The starting design is a nanobody modelled against a response regulator from a candidate division NC10 bacterium, possibly just one domain of that protein. All three CDRs meet the target. Binding effects throughout are computer predictions, as are the structures, and nothing has been measured.

Target sequence: MTTRSRLILVVEDESGLRELIANILLLDHHEVDTVHDGAEALYRIEQRSYDLIISDLQMPNLDGPGLYAALRKRFGEALPRVIFVTGHADADRFVPFLAETGDPVLTKPFSVEDLRTLVQWVLET

Starting nanobody: QVQLVESGGGLVQAGGSLRLSCAASGSILFFASMGWYRQAPGKQRELVAVIIGLGITKYADSVEGRSTISSDNAKNTVYLQLSSLKPEDTAVYYCNAERARSGRRGEPEEYWGQGTQVTVSS

Predicted structure:
């Protein structure tokens, strides 16, 4: 059996990091959509069924917890898999949320290898 | 199955320092969190420190300002550095890890080490 291509949504406001994450995923033969905030992410999620959402926690307009709440409302227990990406700033603000959901987290700065490894691990069934 | 092995405990004089290590038999990248708990004789197990996503740290009030939790991803190891040790820090220290949500089945969601004794003499 061949490795299956997956559809991944990247939600990241900083354009350089957004492009870097997308390029890493494309090298692993995934299909990637990118958006710059949670509101645009919600629009895309209504249009396509993603296997994985990689989202920043700190974002304008709709932050990671807000996006996650919308996913839970729409999908219930069938929500797409999520990896959160975050910097050290405001880390205490998100600790209760991250502890409650138990979703994978990458802290900036992270290595290319760690991103690839975690994505592969999360997408395995 | 992942195993957690603590080391670095022992007898230390009050005011001293020590470094506890928790080596995982698998990748720590796959944990949502890792942390340290302790249990003194006759007391309930209590949180000491936790690291989320290998970078976001939180500490119990009793050790804040004199402890540091950190990770070494290449060695699949989490560390707890304690300084300014007090006799009330005497306890068995346990490593804990929570597996990140991934949809996998048949694997434990939580892992505990067997503990390492820390004794602080006055």
């Amino acid at each position: 059996m061949t490795t299956r291509s997956r559809l991944i949504l990247v939600v990241e406001d900083e354009s350089g990091l957004r492009e870097l994450i997308a390029n890493i995923l494309l090298l692993d033969h995934h299909e990637v959509d990118t958006v710059h905030d949670g509101a645009e992410a919600l629009y895309r999620i209504e249009q396509r069924s993603y296997d994985l959402i990689i989202s920043d926690l700190q974002m304008p307009n709709l932050d990671g917890p807000g996006l996650y709440a919308a996913l839970r409302k729409r999908f219930g227990e069938a929500l797409p898999r999520v990896i959160f990406v975050t910097g050290h700033a405001d880390a205490d603000r998100f600790v209760p949320f991250l502890a409650e959901t138990g979703d994978p987290v990458l802290t900036k700065p992270f290595s290319v290898e760690d991103l690839r490894t975690l994505v592969q691990w999360v997408l395995e069934t | 199955q992942v195993q957690l092995v603590e080391s670095g405990g022992g007898l230390v004089q009050a005011g001293g320092s020590l470094r506890l290590s928790c080596a995982a038999s698998g990748s720590i990248l796959f944990f949502a969190s890792m942390g340290w708990y302790r249990q003194a004789p006759g007391k309930q197990r209590e949180l000491v420190a936790v690291i989320i996503g290998l970078g976001i740290t939180k500490y119990a009030d009793s050790v804040e300002g004199r402890s540091t939790i950190s990770s070494d991803n290449a060695k699949n190891t989490v560390y707890l550095q304690l300084s300014s040790l007090k006799p009330e820090d005497t306890a068995v220290y346990y490593c804990n890890a929570e597996r990140a949500r991934s949809g996998r089945r048949g694997e434990p969601e939580e892992y505990w080490g067997q503990g390492t004794q820390v004794t602080v003499s006055s």

Numbering runs sequentially along each chain, with no antibody scheme. CDR1 lies against a target helix carrying Asp114, Thr117, Leu118 and Trp121, and the binder's framework Asn73 hydrogen-bonds to that aspartate. CDR2 covers the target's Thr86, Ala91, Val95, Leu98 and Thr107. CDR3 gathers around Trp121 and the target stretch from Thr101 to Pro104, forming salt bridges to Asp103 and Glu124.

Trial 1 makes the replacement F30G in CDR1, and the design ranks far worse. The binder's Phe30 rests against the target's Thr117 and Trp121, whereas the glycine variant cannot be placed reliably. Losing the ring probably strips away an important nonpolar contact, and glycine may also loosen the loop.

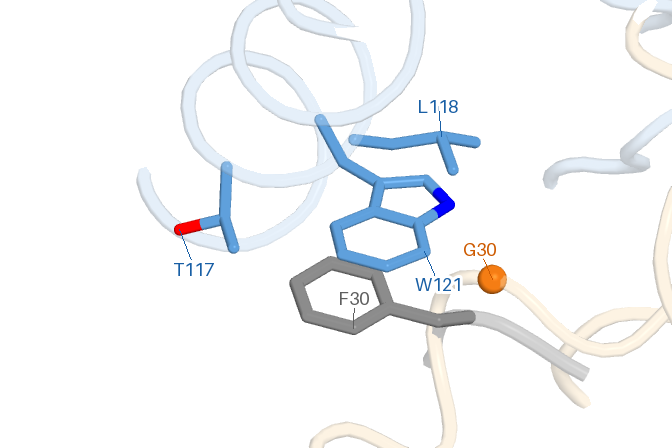
F30G beside the target's Thr117, Leu118 and Trp121, with the old side chain in gray, the new one in orange and target residues in blue. These views use one predicted model apiece and draw its polar contacts as dashes; the text goes by what most predictions agree on, which may be fewer bonds.

Trial 2 combines F30G with A100P in CDR3, and predicted affinity falls sharply. The binder's Ala100 normally sits against the target's Pro104 and Trp121, but again no dependable complex emerges. Since F30G does this alone, the proline's own effect is unknown.

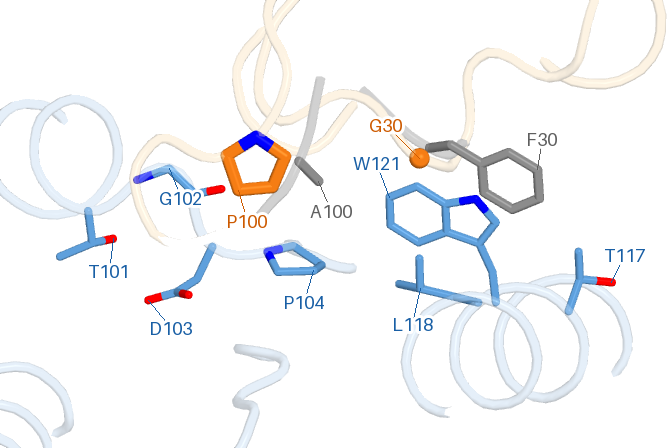
A100P and F30G laid onto the earlier design's pose, near the target's Pro104, Thr117 and Trp121.

With L29F in trial 3, the nanobody is much less likely to bind, by the model. Its Leu29 in CDR1 nestles against the target's Asp114, Thr117 and Leu118, and phenylalanine leaves the docking uncertain. Both side chains are hydrophobic, so shape is the likely problem: a broad, rigid ring may not fit where leucine does.

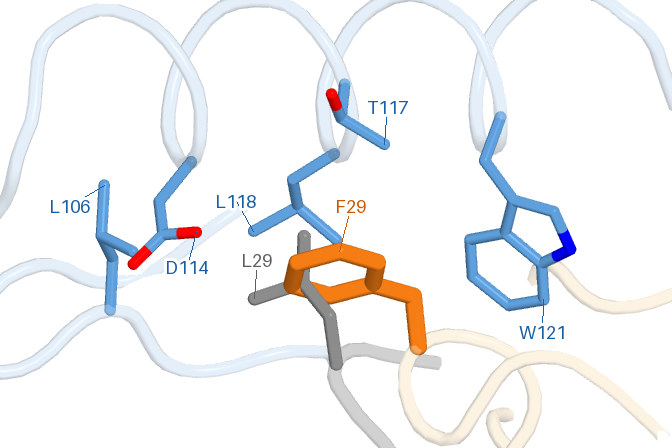
L29F with the target's Asp114, Thr117 and Leu118.

Trial 4 pairs F30R with A100P and ranks far worse. Both binder positions originally touch the target's Trp121, and the variant has no trustworthy placement. Arginine can stack on tryptophan, but nothing suggests that it stands in for phenylalanine here, though the proline could share the blame.

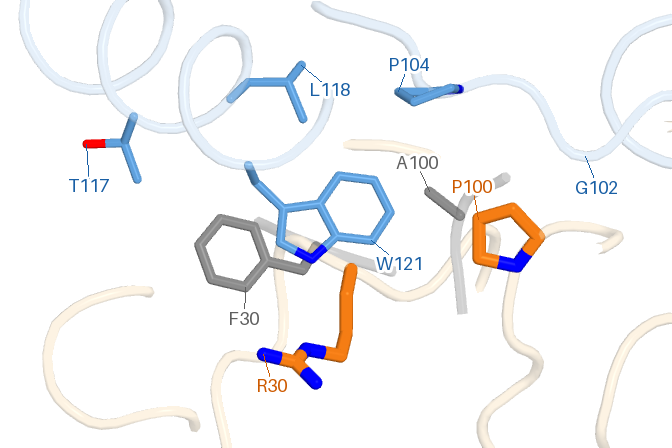
A100P and F30R near the target's Pro104, Thr117 and Trp121.

In trial 5, I56F in CDR2 lowers predicted affinity. The binder's Ile56 touches the target's Thr86 and Ala91, while phenylalanine keeps Ala91 and trades Thr86 for Val95. The ring seems to lean toward the helix at the expense of the strand, which the compact isoleucine may fit more snugly.

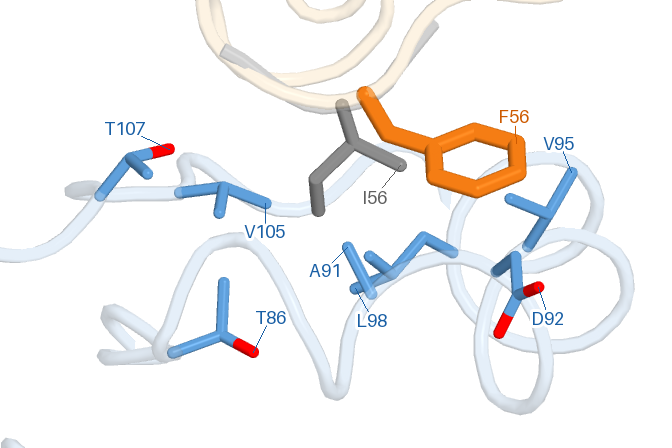
I56F among the target's Thr86, Ala91 and Val95.

Trial 6 brings G53L in CDR2 together with R101N in CDR3, and the design ranks worse. Leu53 keeps the glycine's backbone hydrogen bond to the target's Thr107. Asn101 keeps the backbone pairing with the target's Gly102 and rests against it, but loses the arginine's salt bridge to Asp103 and hydrogen bond to the Thr101 backbone.

The nanobody also shifts: its Ala32 leaves the target's Gly102, its Ile52 leaves Leu98, and its Ile56 reaches Val95. Either the lost charge or the added bulk could be responsible.

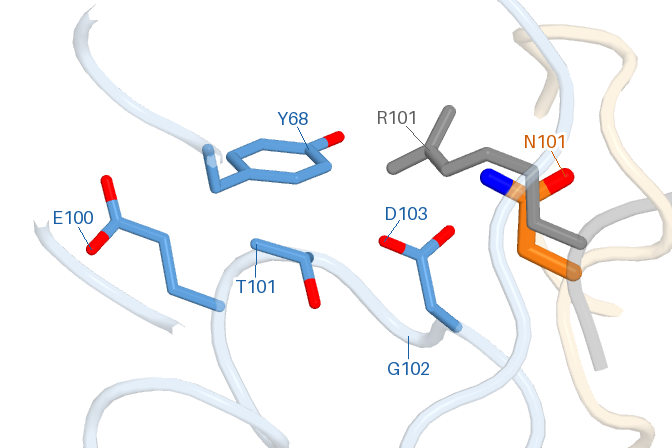
R101N facing the target's Thr101, Gly102 and Asp103.

For trial 7 the replacements are G53H and R99K, and binding becomes much less likely, by the model. In the starting design, Gly53 bonds through its backbone to the target's Thr107 and CDR3's Arg99 lies against Trp121. The variant finds no convincing position. Histidine may crowd a close backbone approach, or lysine may miss arginine's flat contact with the tryptophan.

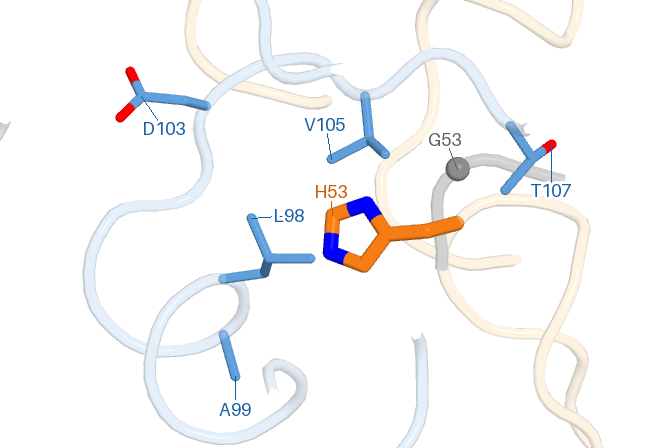
G53H near the target's Leu98, Val105 and Thr107.

Trial 8, G55S with E109Q, leaves predicted affinity about level. In CDR2, Gly55 only grazes the target's His88 and Thr107, and serine settles against Thr107. Binder position 109, in CDR3, makes no lasting contact either way. A small side chain at 55 looks tolerable in this pair, but the starting design stays the best design so far.

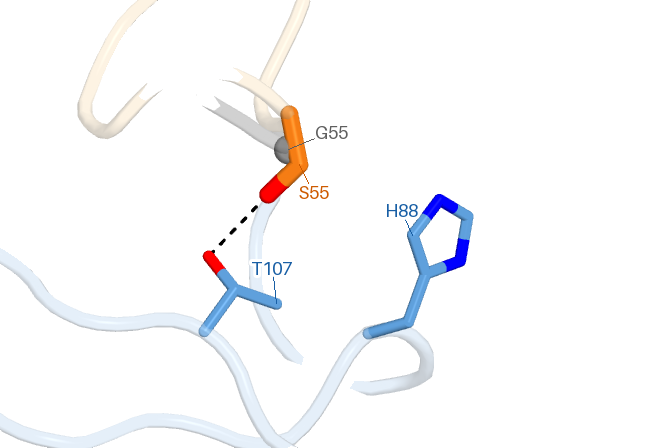
G55S next to the target's His88 and Thr107.

Trial 9 tests F30Y with G53M and ranks far worse. No reliable complex shows what becomes of the binder's contacts with Thr117, Trp121 and Thr107 on the target. Tyrosine adds only a hydroxyl, which could be costly if buried, while methionine puts a long side chain where there was none. The two effects cannot be separated.

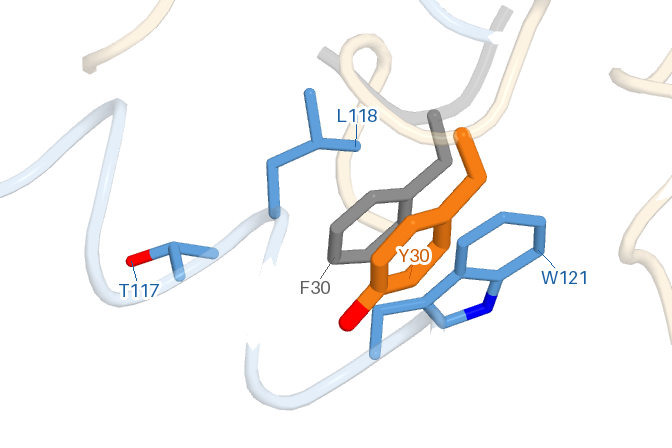
F30Y by the target's Thr117, Leu118 and Trp121.

In trial 10, S102R in CDR3 raises predicted affinity. The binder's Ser102 simply touches the target's Trp121. Arg102 lies along Trp121, Val122 and Thr125, hydrogen-bonds to the Trp121 backbone, and uses its own backbone to bond with the target's Arg81. Nearby, the binder's Arg101 gains contact with the target's Gly102, and its Arg104 with Ala78.

Arginine plausibly suits this spot because its long stem can cover nonpolar surface while its tip reaches an exposed carbonyl at the end of the helix. This becomes the best design so far, and S102R is carried forward.

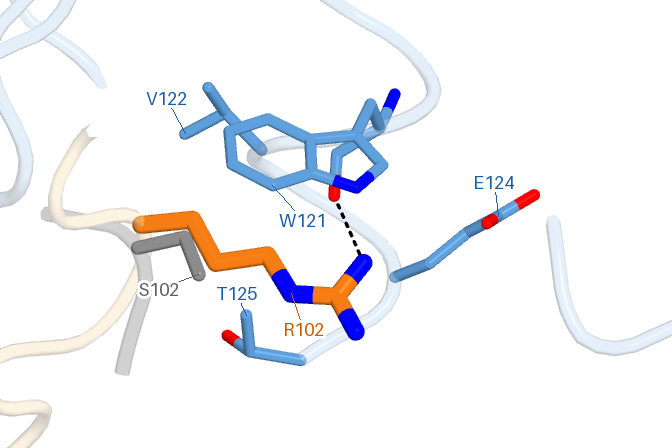
S102R alongside the target's Trp121, Val122, Glu124 and Thr125.

Trial 11 adds R104I in CDR3 and ranks about the same. The binder's Arg104 now touches the target's Ala78, while isoleucine meets Arg72 and Glu77 instead, and the binder's Arg102 comes to rest against Arg81. Such different chemistry with so little effect suggests an undemanding position. The replacement is not kept.

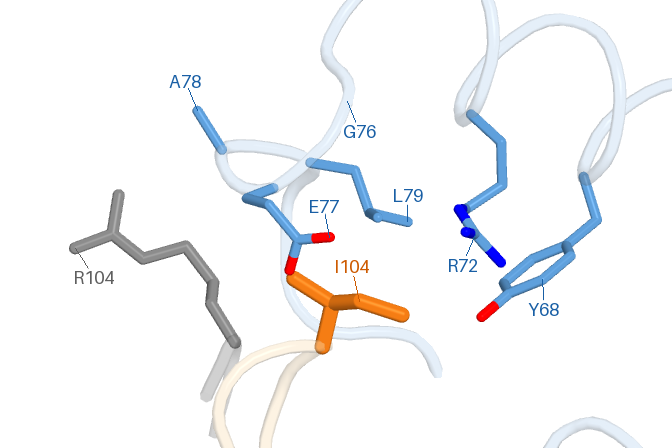
R104I near the target's Arg72, Glu77 and Ala78.

With F30I and G55D in trial 12, predicted affinity drops steeply. In the best design so far, Gly55 has a backbone hydrogen bond to the target's His88, and Phe30 still meets Thr117 and Trp121. The variant's position is unresolved. Isoleucine may cover the helix less well than a ring, and aspartate may disturb the CDR2 turn.

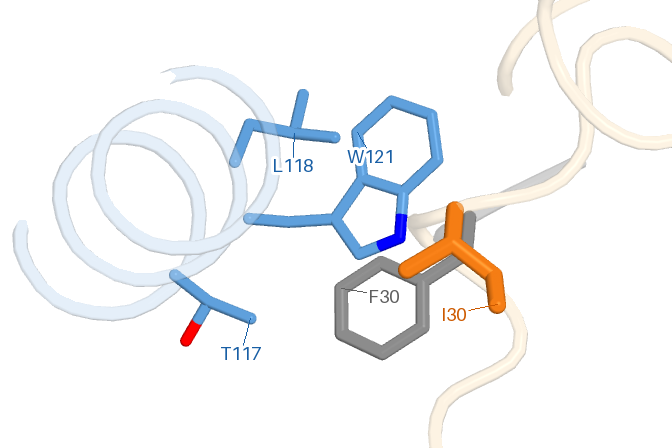
F30I opposite the target's Thr117, Leu118 and Trp121.

Trial 13 tries L29M, and the design is about as likely to bind as before, by the model. Methionine holds on to the target's Asp114 and Thr117 but not Leu118. The binder's Asn73 loses its hydrogen bond to Asp114, while its Ile52 picks up the target's Ala99. A flexible chain apparently fits better than the ring in trial 3, but Leu29 stays.

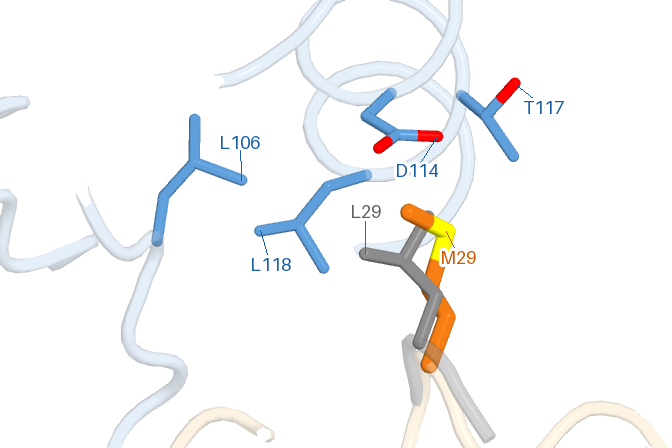
L29M with the target's Asp114, Thr117 and Leu118.

Trial 14 combines L54N in CDR2 with R104K, and the design ranks better. The binder's Leu54 only brushes the target's Thr107, whereas asparagine hydrogen-bonds to it. Lys104 gives up the arginine's contact with the target's Ala78 and just skims Glu77. Elsewhere, the binder's Ile52 gains the target's Val105, and its Leu29 loses Leu118.

Matching an amide to a threonine is an attractive explanation, especially as position 104 seemed indifferent in trial 11, but neither replacement is tested alone. Both join S102R in the best design so far.

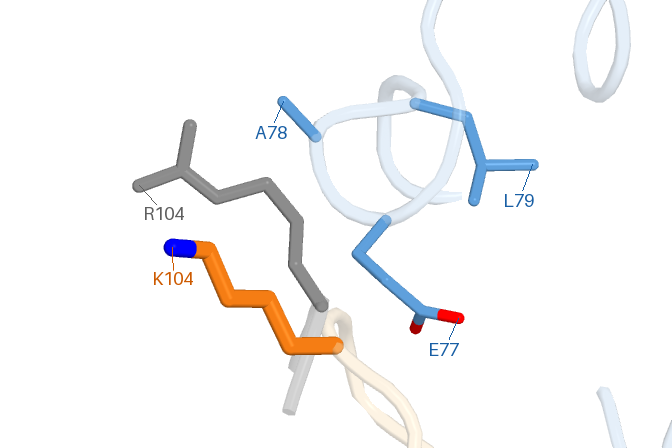
R104K beside the target's Glu77, Ala78 and Leu79.

In trial 15, F30I and A100R make binding far less likely, by the model. Ile30 keeps the target's Trp121 but loses Thr117. Arg100 abandons the alanine's contacts with Pro104 and Trp121 on the target, forming a salt bridge to Asp103 and hydrogen bonds to the backbone of Thr101 and Gly102.

The nanobody shifts, and its Arg101 loses hold of the target's Gly102. The new arginine therefore seems to take over its neighbor's job while nonpolar contacts are lost, although the damage cannot be assigned to one replacement.

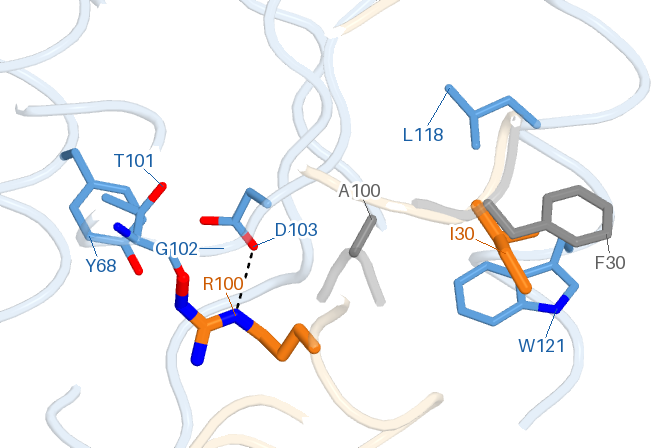
A100R and F30I, with the old binder laid onto the new pose, near the target's Thr101, Gly102, Asp103 and Trp121.

Trial 16 returns to L29M, and predicted affinity falls. Leucine and methionine both touch the target's Asp114 and Thr117, and the binder's Asn73 again loses its bond to Asp114. That loss also occurred in the neutral trial 13, so it cannot fully explain the drop. The Ile52 contact gained then does not recur, which might matter.

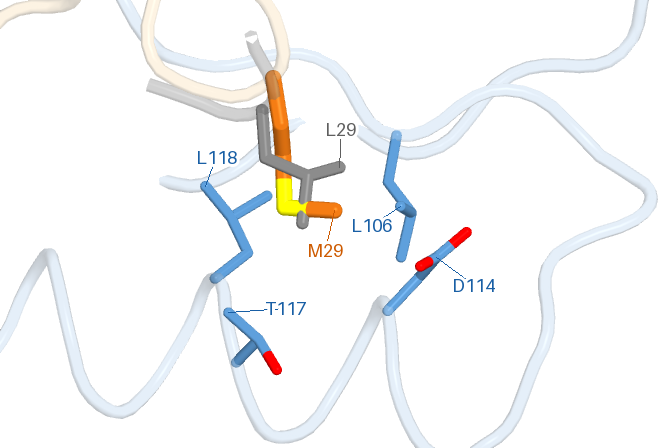
L29M against the target's Leu106, Asp114, Thr117 and Leu118.

Trial 17, L29V plus G55N, ranks far worse. Valine touches the target's Asp114 and Leu118 but lets go of Thr117. Asn55 leans on the target's His88 and Thr107 without the glycine's backbone bond to His88. A shorter side chain in CDR1, an altered turn in CDR2, or both could account for the result.

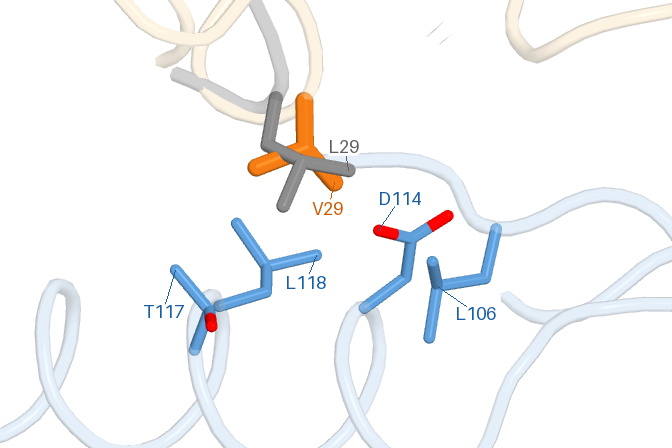
L29V by the target's Asp114, Thr117 and Leu118.

Trial 18 introduces L29Y and G55Y, and predicted affinity falls a long way. The binder's Leu29 had met the target's Asp114 and Thr117, and its Gly55 had bonded to His88, but this variant cannot be docked with any certainty. The result echoes the ring at position 29 in trial 3, though bulk at 55 may contribute.

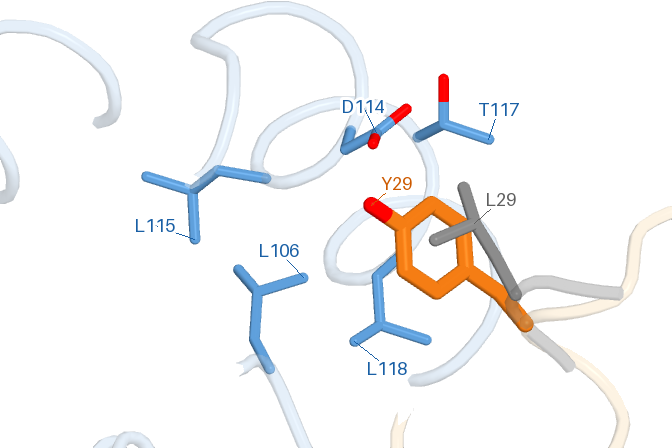
L29Y, with the variant laid onto the earlier design's pose, near the target's Asp114, Thr117 and Leu118.

The best design overall comes from trial 14 and carries L54N, S102R and R104K. It ranks better than the start, with moderate confidence in its predicted interface.

Final nanobody: QVQLVESGGGLVQAGGSLRLSCAASGSILFFASMGWYRQAPGKQRELVAVIIGNGITKYADSVEGRSTISSDNAKNTVYLQLSSLKPEDTAVYYCNAERARRGKRGEPEEYWGQGTQVTVSS

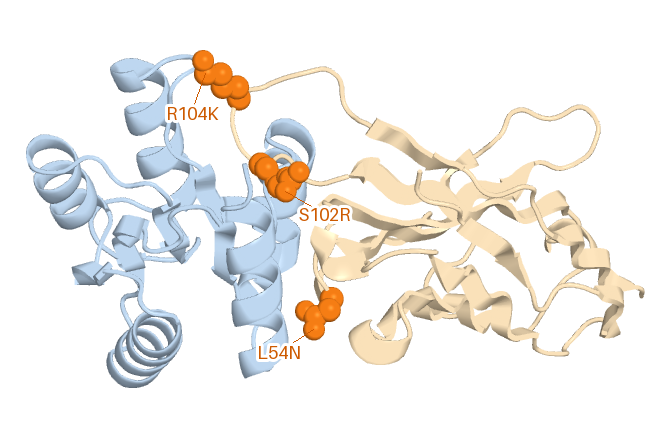
The whole final complex, with the target in pale blue, the binder in pale orange and the side chains that differ from the start as orange spheres.

For this target, the predictions favor close nonpolar cover of the helix bearing Thr117 and Trp121. That means phenylalanine at binder position 30 and leucine at 29, with Arg99 and a small Ala100 also meeting the tryptophan, and Asn73 bonding to the target's Asp114. The clearest single gain is arginine at binder position 102, which in the final model covers the target's Trp121 and Val122 and forms a salt bridge to Glu124. The binder's Arg101 holds the backbone of the target's Thr101 and Gly102.

In CDR2, the predictions favor isoleucine at 52 against the target's Leu98 and Val105, isoleucine at 56 against Thr86 and Ala91, asparagine at 54 to bond with Thr107, and glycine at 55 for its backbone bond to His88. Binder position 104 appears permissive. The binder's Arg105 sits near the target's Arg72, a possible repulsion that remains untested.

The modelled results argue against removing the binder's Phe30 ring or putting aromatic side chains at 29 or 56. They also discourage bulk at 53, anything larger than serine at 55, and proline or arginine at 100, though those warnings rest only on paired replacements.